An exposed β-strand edge poses two chemical problems at once: its backbone amides and carbonyls need hydrogen-bond partners, and the nonpolar side chains beside it need cover from water. The target, a bacterial thioesterase domain-containing protein, offered such a site to a minibinder of 71 residues. All structures and binding effects described here were predicted by a model, and none was measured in an experiment.

Target sequence: MKELKSSKVLDIRFSEVDSMNVVWHGSYPLYFEDAREKFGEDYGLDYPNYFNHGYFAPLVELNFQYKQPIRYGMHPRIDIIYRPTEAAKVVFDYEIRDPEDERLLATGHSIQVFMDTDYQLVWDNPPFYLEWKKKWNQL

Starting binder sequence: GFELFLEFVDEVSEIVLRFMDDDDDKVDVYVYFDPGGDLIVRVKIESKDPEKAKKVKREVEELLEEYKKRN

Here is the predicted structure of the unmutated complex.
Amino acid sequence: MKELKSSKVLDIRFSEVDSMNVVWHGSYPLYFEDAREKFGEDYGLDYPNYFNHGYFAPLVELNFQYKQPIRYGMHPRIDIIYRPTEAAKVVFDYEIRDPEDERLLATGHSIQVFMDTDYQLVWDNPPFYLEWKKKWNQL
Amino acid sequence: GFELFLEFVDEVSEIVLRFMDDDDDKVDVYVYFDPGGDLIVRVKIESKDPEKAKKVKREVEELLEEYKKRN
């Protein structure tokens, strides 16, 4: 089974630098959202595609592990990895690394479920998502 | 509900970032809905300064209480 992965260099602002040089305006949830958008561009699985097929895909779980601070002068890369499941869920893992030495700065994990336009939970894989899983050999 | 979830996690992230000032500090954050539909936050902190863990825990608990009052 081929691993589906996307990567993006994060746009990190250092508009205010304190003695710690920690990311002031940045947010791991927002970086994870940027990664999901990049994944959607690469593989066609994101909020616009869900909506176009008549679904909402809200987050029901978001975890992150903060390993090292992001400091002034860093240009971190986020990697997003799709995790296959038989369930009607979209599962991603995330890694944020310094591309200079590949050291791990943070990790994340997210789970989305599907809801129809009446906000009812969808138990079976949406047909478009099952077709997407087949297309990318993620069954 | 679920539209406020990401805002909540973002606020937790801001709390954590304010206290992560040592290269040896590590924080695991878990935010999810349990089977009963309740919002759960678990924060696990590794720090040389035990007062950091107490401060982060207190602020996250206050944030969760605020969220539950609104929902």

In the starting model, the binder's first strand lay along the target's edge, with binder V27, V29, V31 and F33 making backbone hydrogen bonds to target Y66, F64, L62 and V60, respectively. The binder's first helix covered the neighboring surface, from F2 against target P58 and M115 to L17 against target Y66. This design was the initial reference, and each change was made on, and compared with, the best design so far.

Round 1 made the change V31→L in the binder's first strand, and computed binding went down sharply. V31 had paired its backbone with target L62 and made a further backbone hydrogen bond to target N63. With leucine, the model found no reliable placement for the binder. Valine's β-branched shape generally suits a strand, and the longer leucine may have fitted poorly, but there were no dependable new contacts to confirm this.

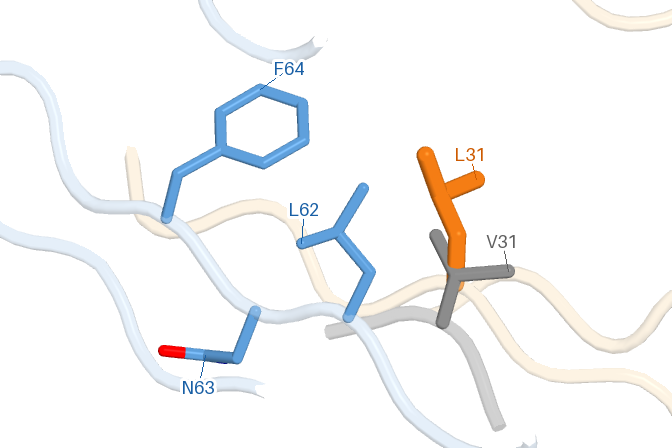
V31→L near target L62, N63 and F64, with the old side chain in gray, the new one in orange and target residues in blue. Throughout, dashed lines are the polar contacts of just the one model drawn; a bond that most other predictions lack is treated as absent in the text.

Round 2 made the change V27→A in the same strand, and the design was predicted to bind more tightly. Alanine kept the backbone hydrogen bond that valine had made with target Y66, and on the helix, binder L17 gained packing against target Y28. The smaller side chain may have let the helix settle closer to the target. The change was carried forward, and this design became the reference.

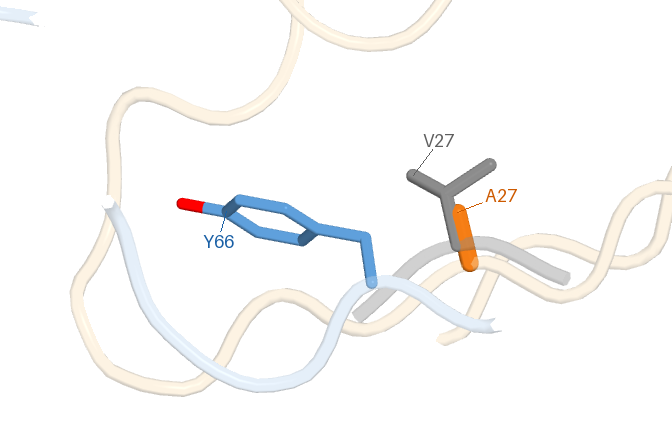
V27→A beside target Y66.

In round 3, D25→F in the binder loop preceding the strand left computed binding about level. Aspartate had only grazed target Y66 and K67, whereas phenylalanine lay against target V23, Y66, Q68 and P69. Elsewhere, binder V9 reached target F64, and target Y66 gained a hydrogen bond from binder S13 and packing from V16 while losing binder M20. The wider contact brought no net predicted benefit, so the change was set aside.

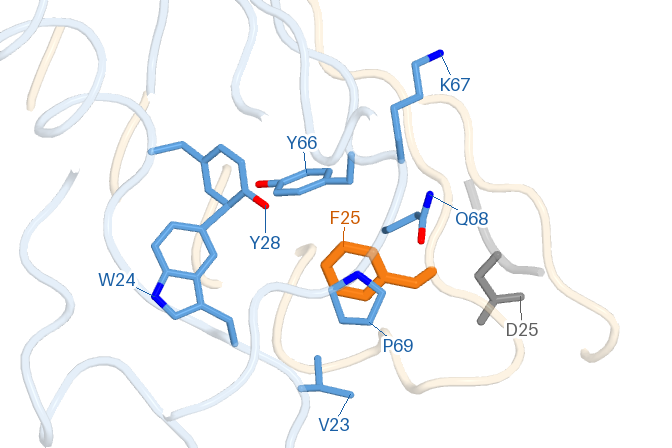
D25→F with target V23, W24, Y28, Y66, K67, Q68 and P69.

Round 4 tried D25→V, which came out far behind in the prediction. The aspartate's light touch on target Y66 and K67 gave way to a complex that could not be modelled with confidence. Losing the charge was unlikely to be the whole cause, since phenylalanine had been tolerated. A β-branched residue may instead have restricted the backbone shapes open to this loop.

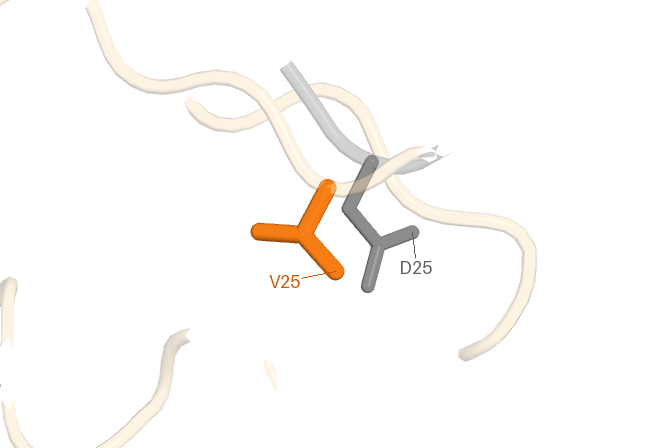
D25→V in the binder loop, with no target residue near enough to be drawn.

Round 5 repeated V31→L, now on the reference carrying A27, and the calculation strongly disfavored it. This time contacts could be read: leucine kept the backbone pairing with target L62 and touched target F64, but lacked valine's hydrogen bond to target N63. Binder S13 and V16 gained contacts with target Y66, and binder D21 with target M20. One reading was that the longer side chain disturbed the strand pairing by more than these additions could repay.

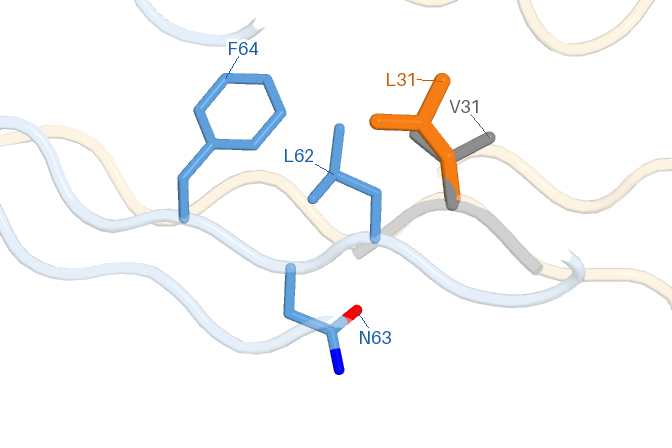
V31→L in the A27 design, with target L62, N63 and F64.

With Y32→M in round 6, the binder was predicted to bind much more weakly. Tyrosine at this strand position had rested against target E61, and methionine did the same, so the contacts did not explain the loss. Possibly a flat, rigid ring supported the paired strands better than a flexible chain could.

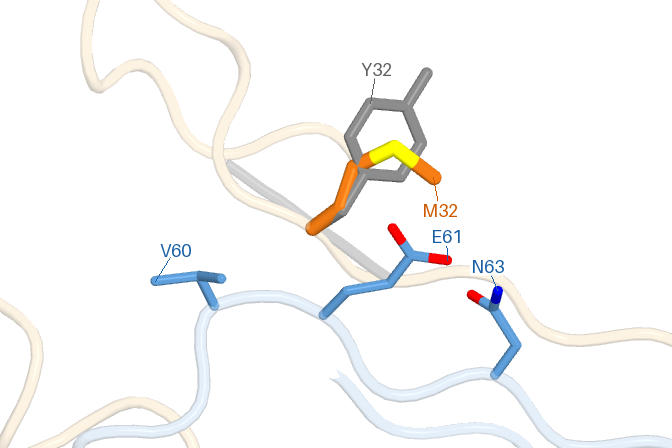
Y32→M alongside target V60, E61 and N63.

Round 7 introduced V31→R, and computed binding went down steeply. Where valine had held backbone hydrogen bonds to target L62 and N63, arginine left no trustworthy bound arrangement. A long, charged side chain was probably hard to house near the nonpolar target L62 and F64. Together with the leucine results, this suggested a position suited to a compact residue.

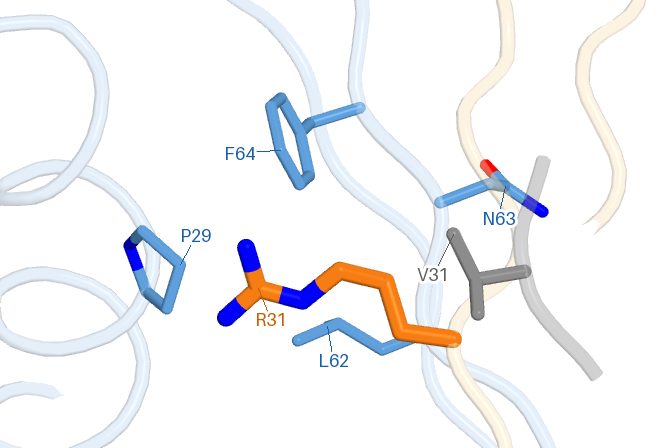
V31→R with target P29, L62, N63 and F64.

The change in round 8, Y32→F, came out about even with the reference in the prediction. Phenylalanine leaned on target E61 just as tyrosine had. Because the two differ only by a hydroxyl, that group appeared dispensable, and the contrast with methionine pointed to the ring as the useful part. The reference kept Y32.

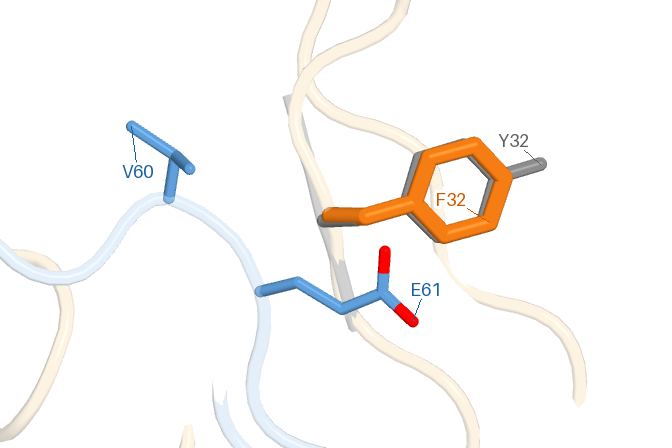
Y32→F next to target V60 and E61.

Round 9 placed E14→Q in the binder's first helix, and the calculation disfavored it. Glutamate had brushed target W24 and H25, while glutamine held no lasting contact with the target. The two are nearly the same size, so the negative charge may have mattered, either near target H25 or within the binder's own helix. Such faint contacts could not settle the question.

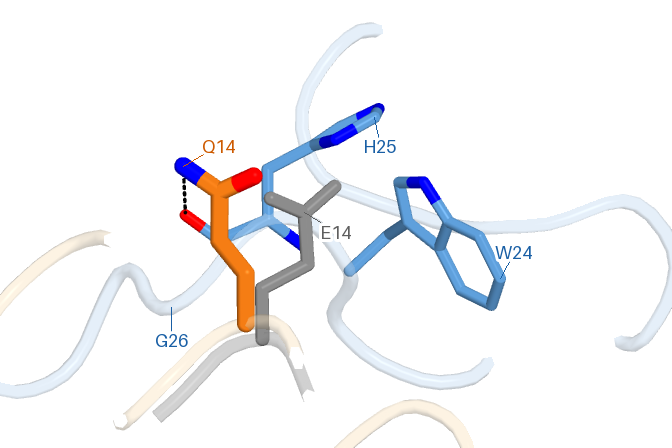
E14→Q near target W24, H25 and G26.

After D23→G in round 10, computed binding stayed roughly where it was. This loop aspartate had formed a salt bridge with target R71 in the starting model, but made only marginal contact with it in the reference. Glycine, in turn, just skimmed target P69. The charge pair seemed to contribute little, as is common for salt bridges exposed to water, and the change was not kept.

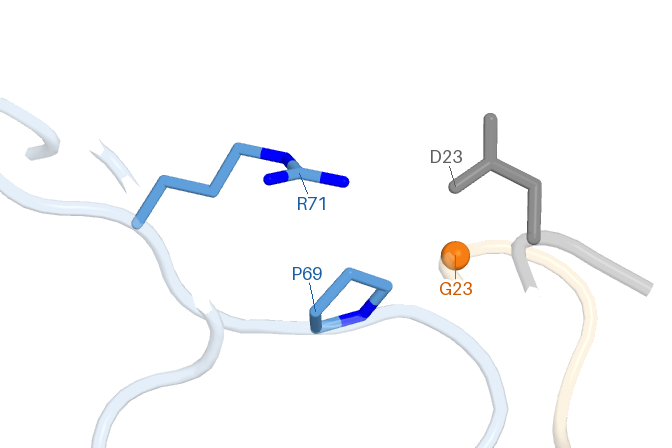
D23→G with target P69 and R71.

Round 11 tested Y32→R, and the design came out behind in the prediction. Arginine lay against target E61 as tyrosine had, but no salt bridge appeared despite the opposite charges. Nearby hydrogen bonds were rearranged: binder D28 gained them to target N63 and Q65, and the backbone bond to target N63 moved from binder V31 to V29. These polar contacts apparently did not make up for the missing ring.

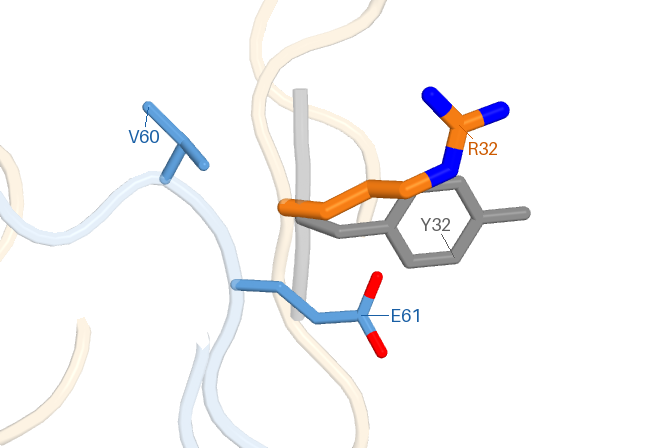
Y32→R beside target V60 and E61.

In round 12, V29→H was heavily disfavored by the calculation. Valine had both paired with the backbone of target F64 and packed against that residue, and with histidine the binder's position on the target became uncertain. A larger, polar ring was probably a poor match for this nonpolar spot in the middle of the strand pairing.

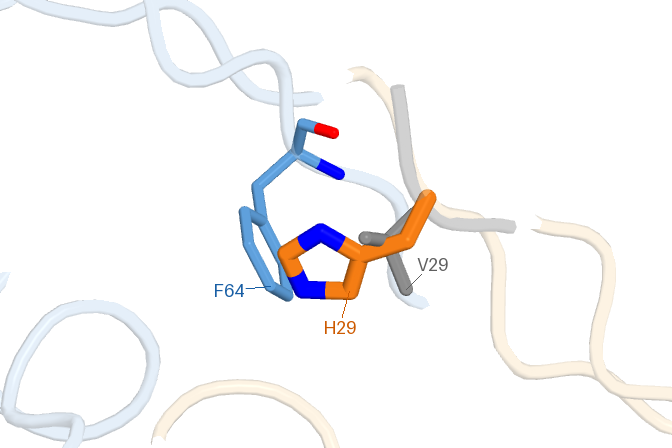
V29→H near target F64, with the variant laid onto the earlier design's pose.

Round 13 brought M20→W to the binder loop, and the result was predicted to bind more weakly. Methionine had contacted target Y66, and tryptophan extended this to target K67, Q68 and P69. Binder S13 and V16 also picked up target Y66, while binder V9 traded target P29 for F64. The bulky ring may have nudged the helix out of a better position, although the contacts alone gave no clear cause.

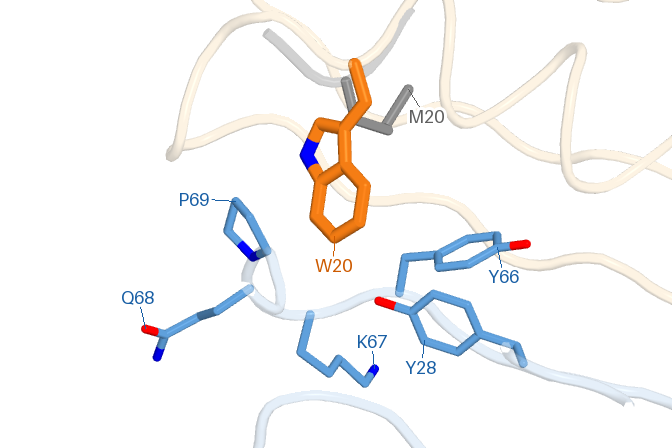
M20→W with target Y28, Y66, K67, Q68 and P69.

Round 14 made the helix change S13→T, with essentially no effect on computed binding. In the reference, serine touched target F64, and threonine reached target G26 and P29 as well. There seemed to be room for the extra methyl group, but any gain from burying it may have been offset by threonine's modest fit to a helix. Serine stayed in the reference.

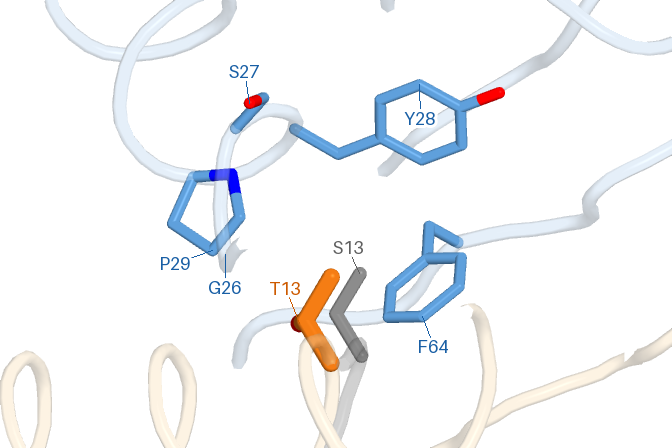
S13→T among target G26, S27, Y28, P29 and F64.

Y32→V, in round 15, put the design far behind in the prediction. Valine still met target E61, but binder V31 lost its backbone hydrogen bond to target N63 and binder M20 left target Y66. New contacts from binder V9 to target F64, and from binder S13 and V16 to target Y66, did not compensate. A good strand-forming residue was evidently not enough, since only the aromatic replacement had matched tyrosine.

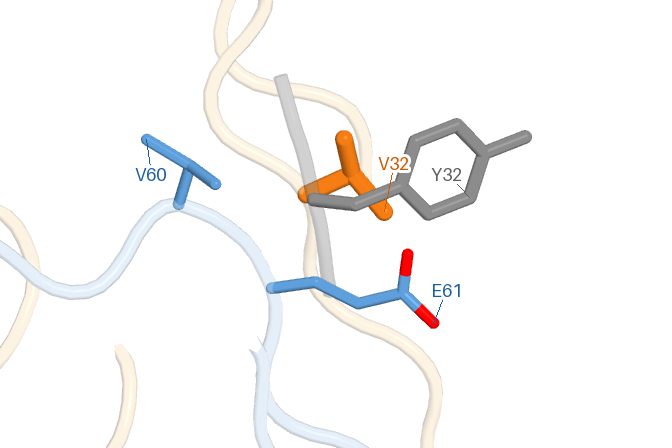
Y32→V alongside target V60 and E61.

Round 16 made the helix change S13→W, and computed binding went up. Where serine had touched only target F64, tryptophan packed against target Y28, P29, F32, L62, N63 and F64. Binder L17 also gained target F64, while binder V9 lost target P29. The indole appeared to fill a largely nonpolar hollow between the target's helix and edge strand, one that serine and threonine were too small to span. This design became the reference.

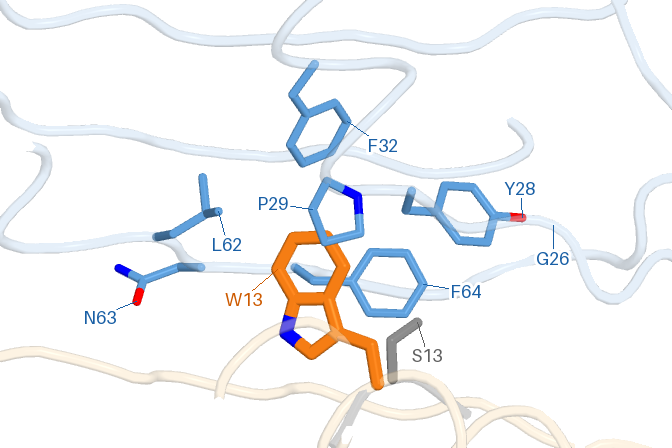
S13→W among target G26, Y28, P29, F32, L62, N63 and F64.

The best design overall carried V27→A and S13→W. It was predicted to bind far more tightly than the starting binder, and its interface was modelled with confidence.

Final binder sequence: GFELFLEFVDEVWEIVLRFMDDDDDKADVYVYFDPGGDLIVRVKIESKDPEKAKKVKREVEELLEEYKKRN

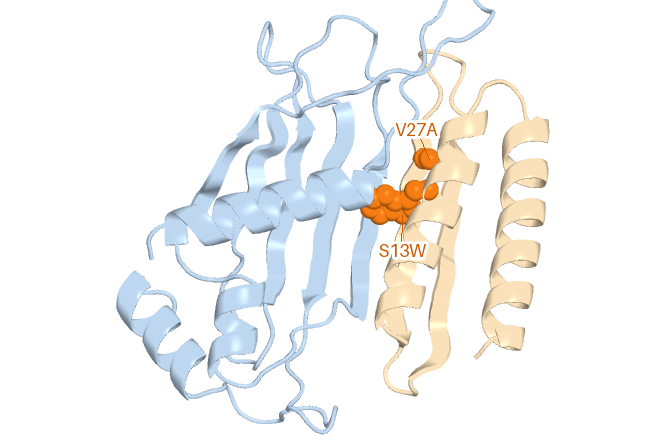
The whole final complex, with the target in pale blue, the binder in pale orange and the changed side chains, A27 and W13, as orange spheres.

For this target, the predictions favored a binder strand paired with the backbone of target V60, L62, F64 and Y66, with compact side chains along much of its length: alanine at binder position 27 and valine at 29 and 31. At position 32, beside target E61, they favored an aromatic ring, with tyrosine and phenylalanine about equal. On the helix they favored a large aromatic residue at 13, reaching target Y28, P29, F32, L62 and F64, and glutamate over glutamine at 14. Nonpolar binder F2, F5, L6, V9, L17 and F33 and a hydrogen bond from binder D10 to target S27 also formed part of the modelled interface, though none of these was varied.

The calculation argued against longer or polar side chains at binder positions 29 and 31, nonaromatic residues at 32, valine at 25 and tryptophan at 20. Large rings in the loop added contacts without improving predicted binding. Among the changes tried, extra bulk was favored only where it reached into the nonpolar surface between the target's helix and its edge strand.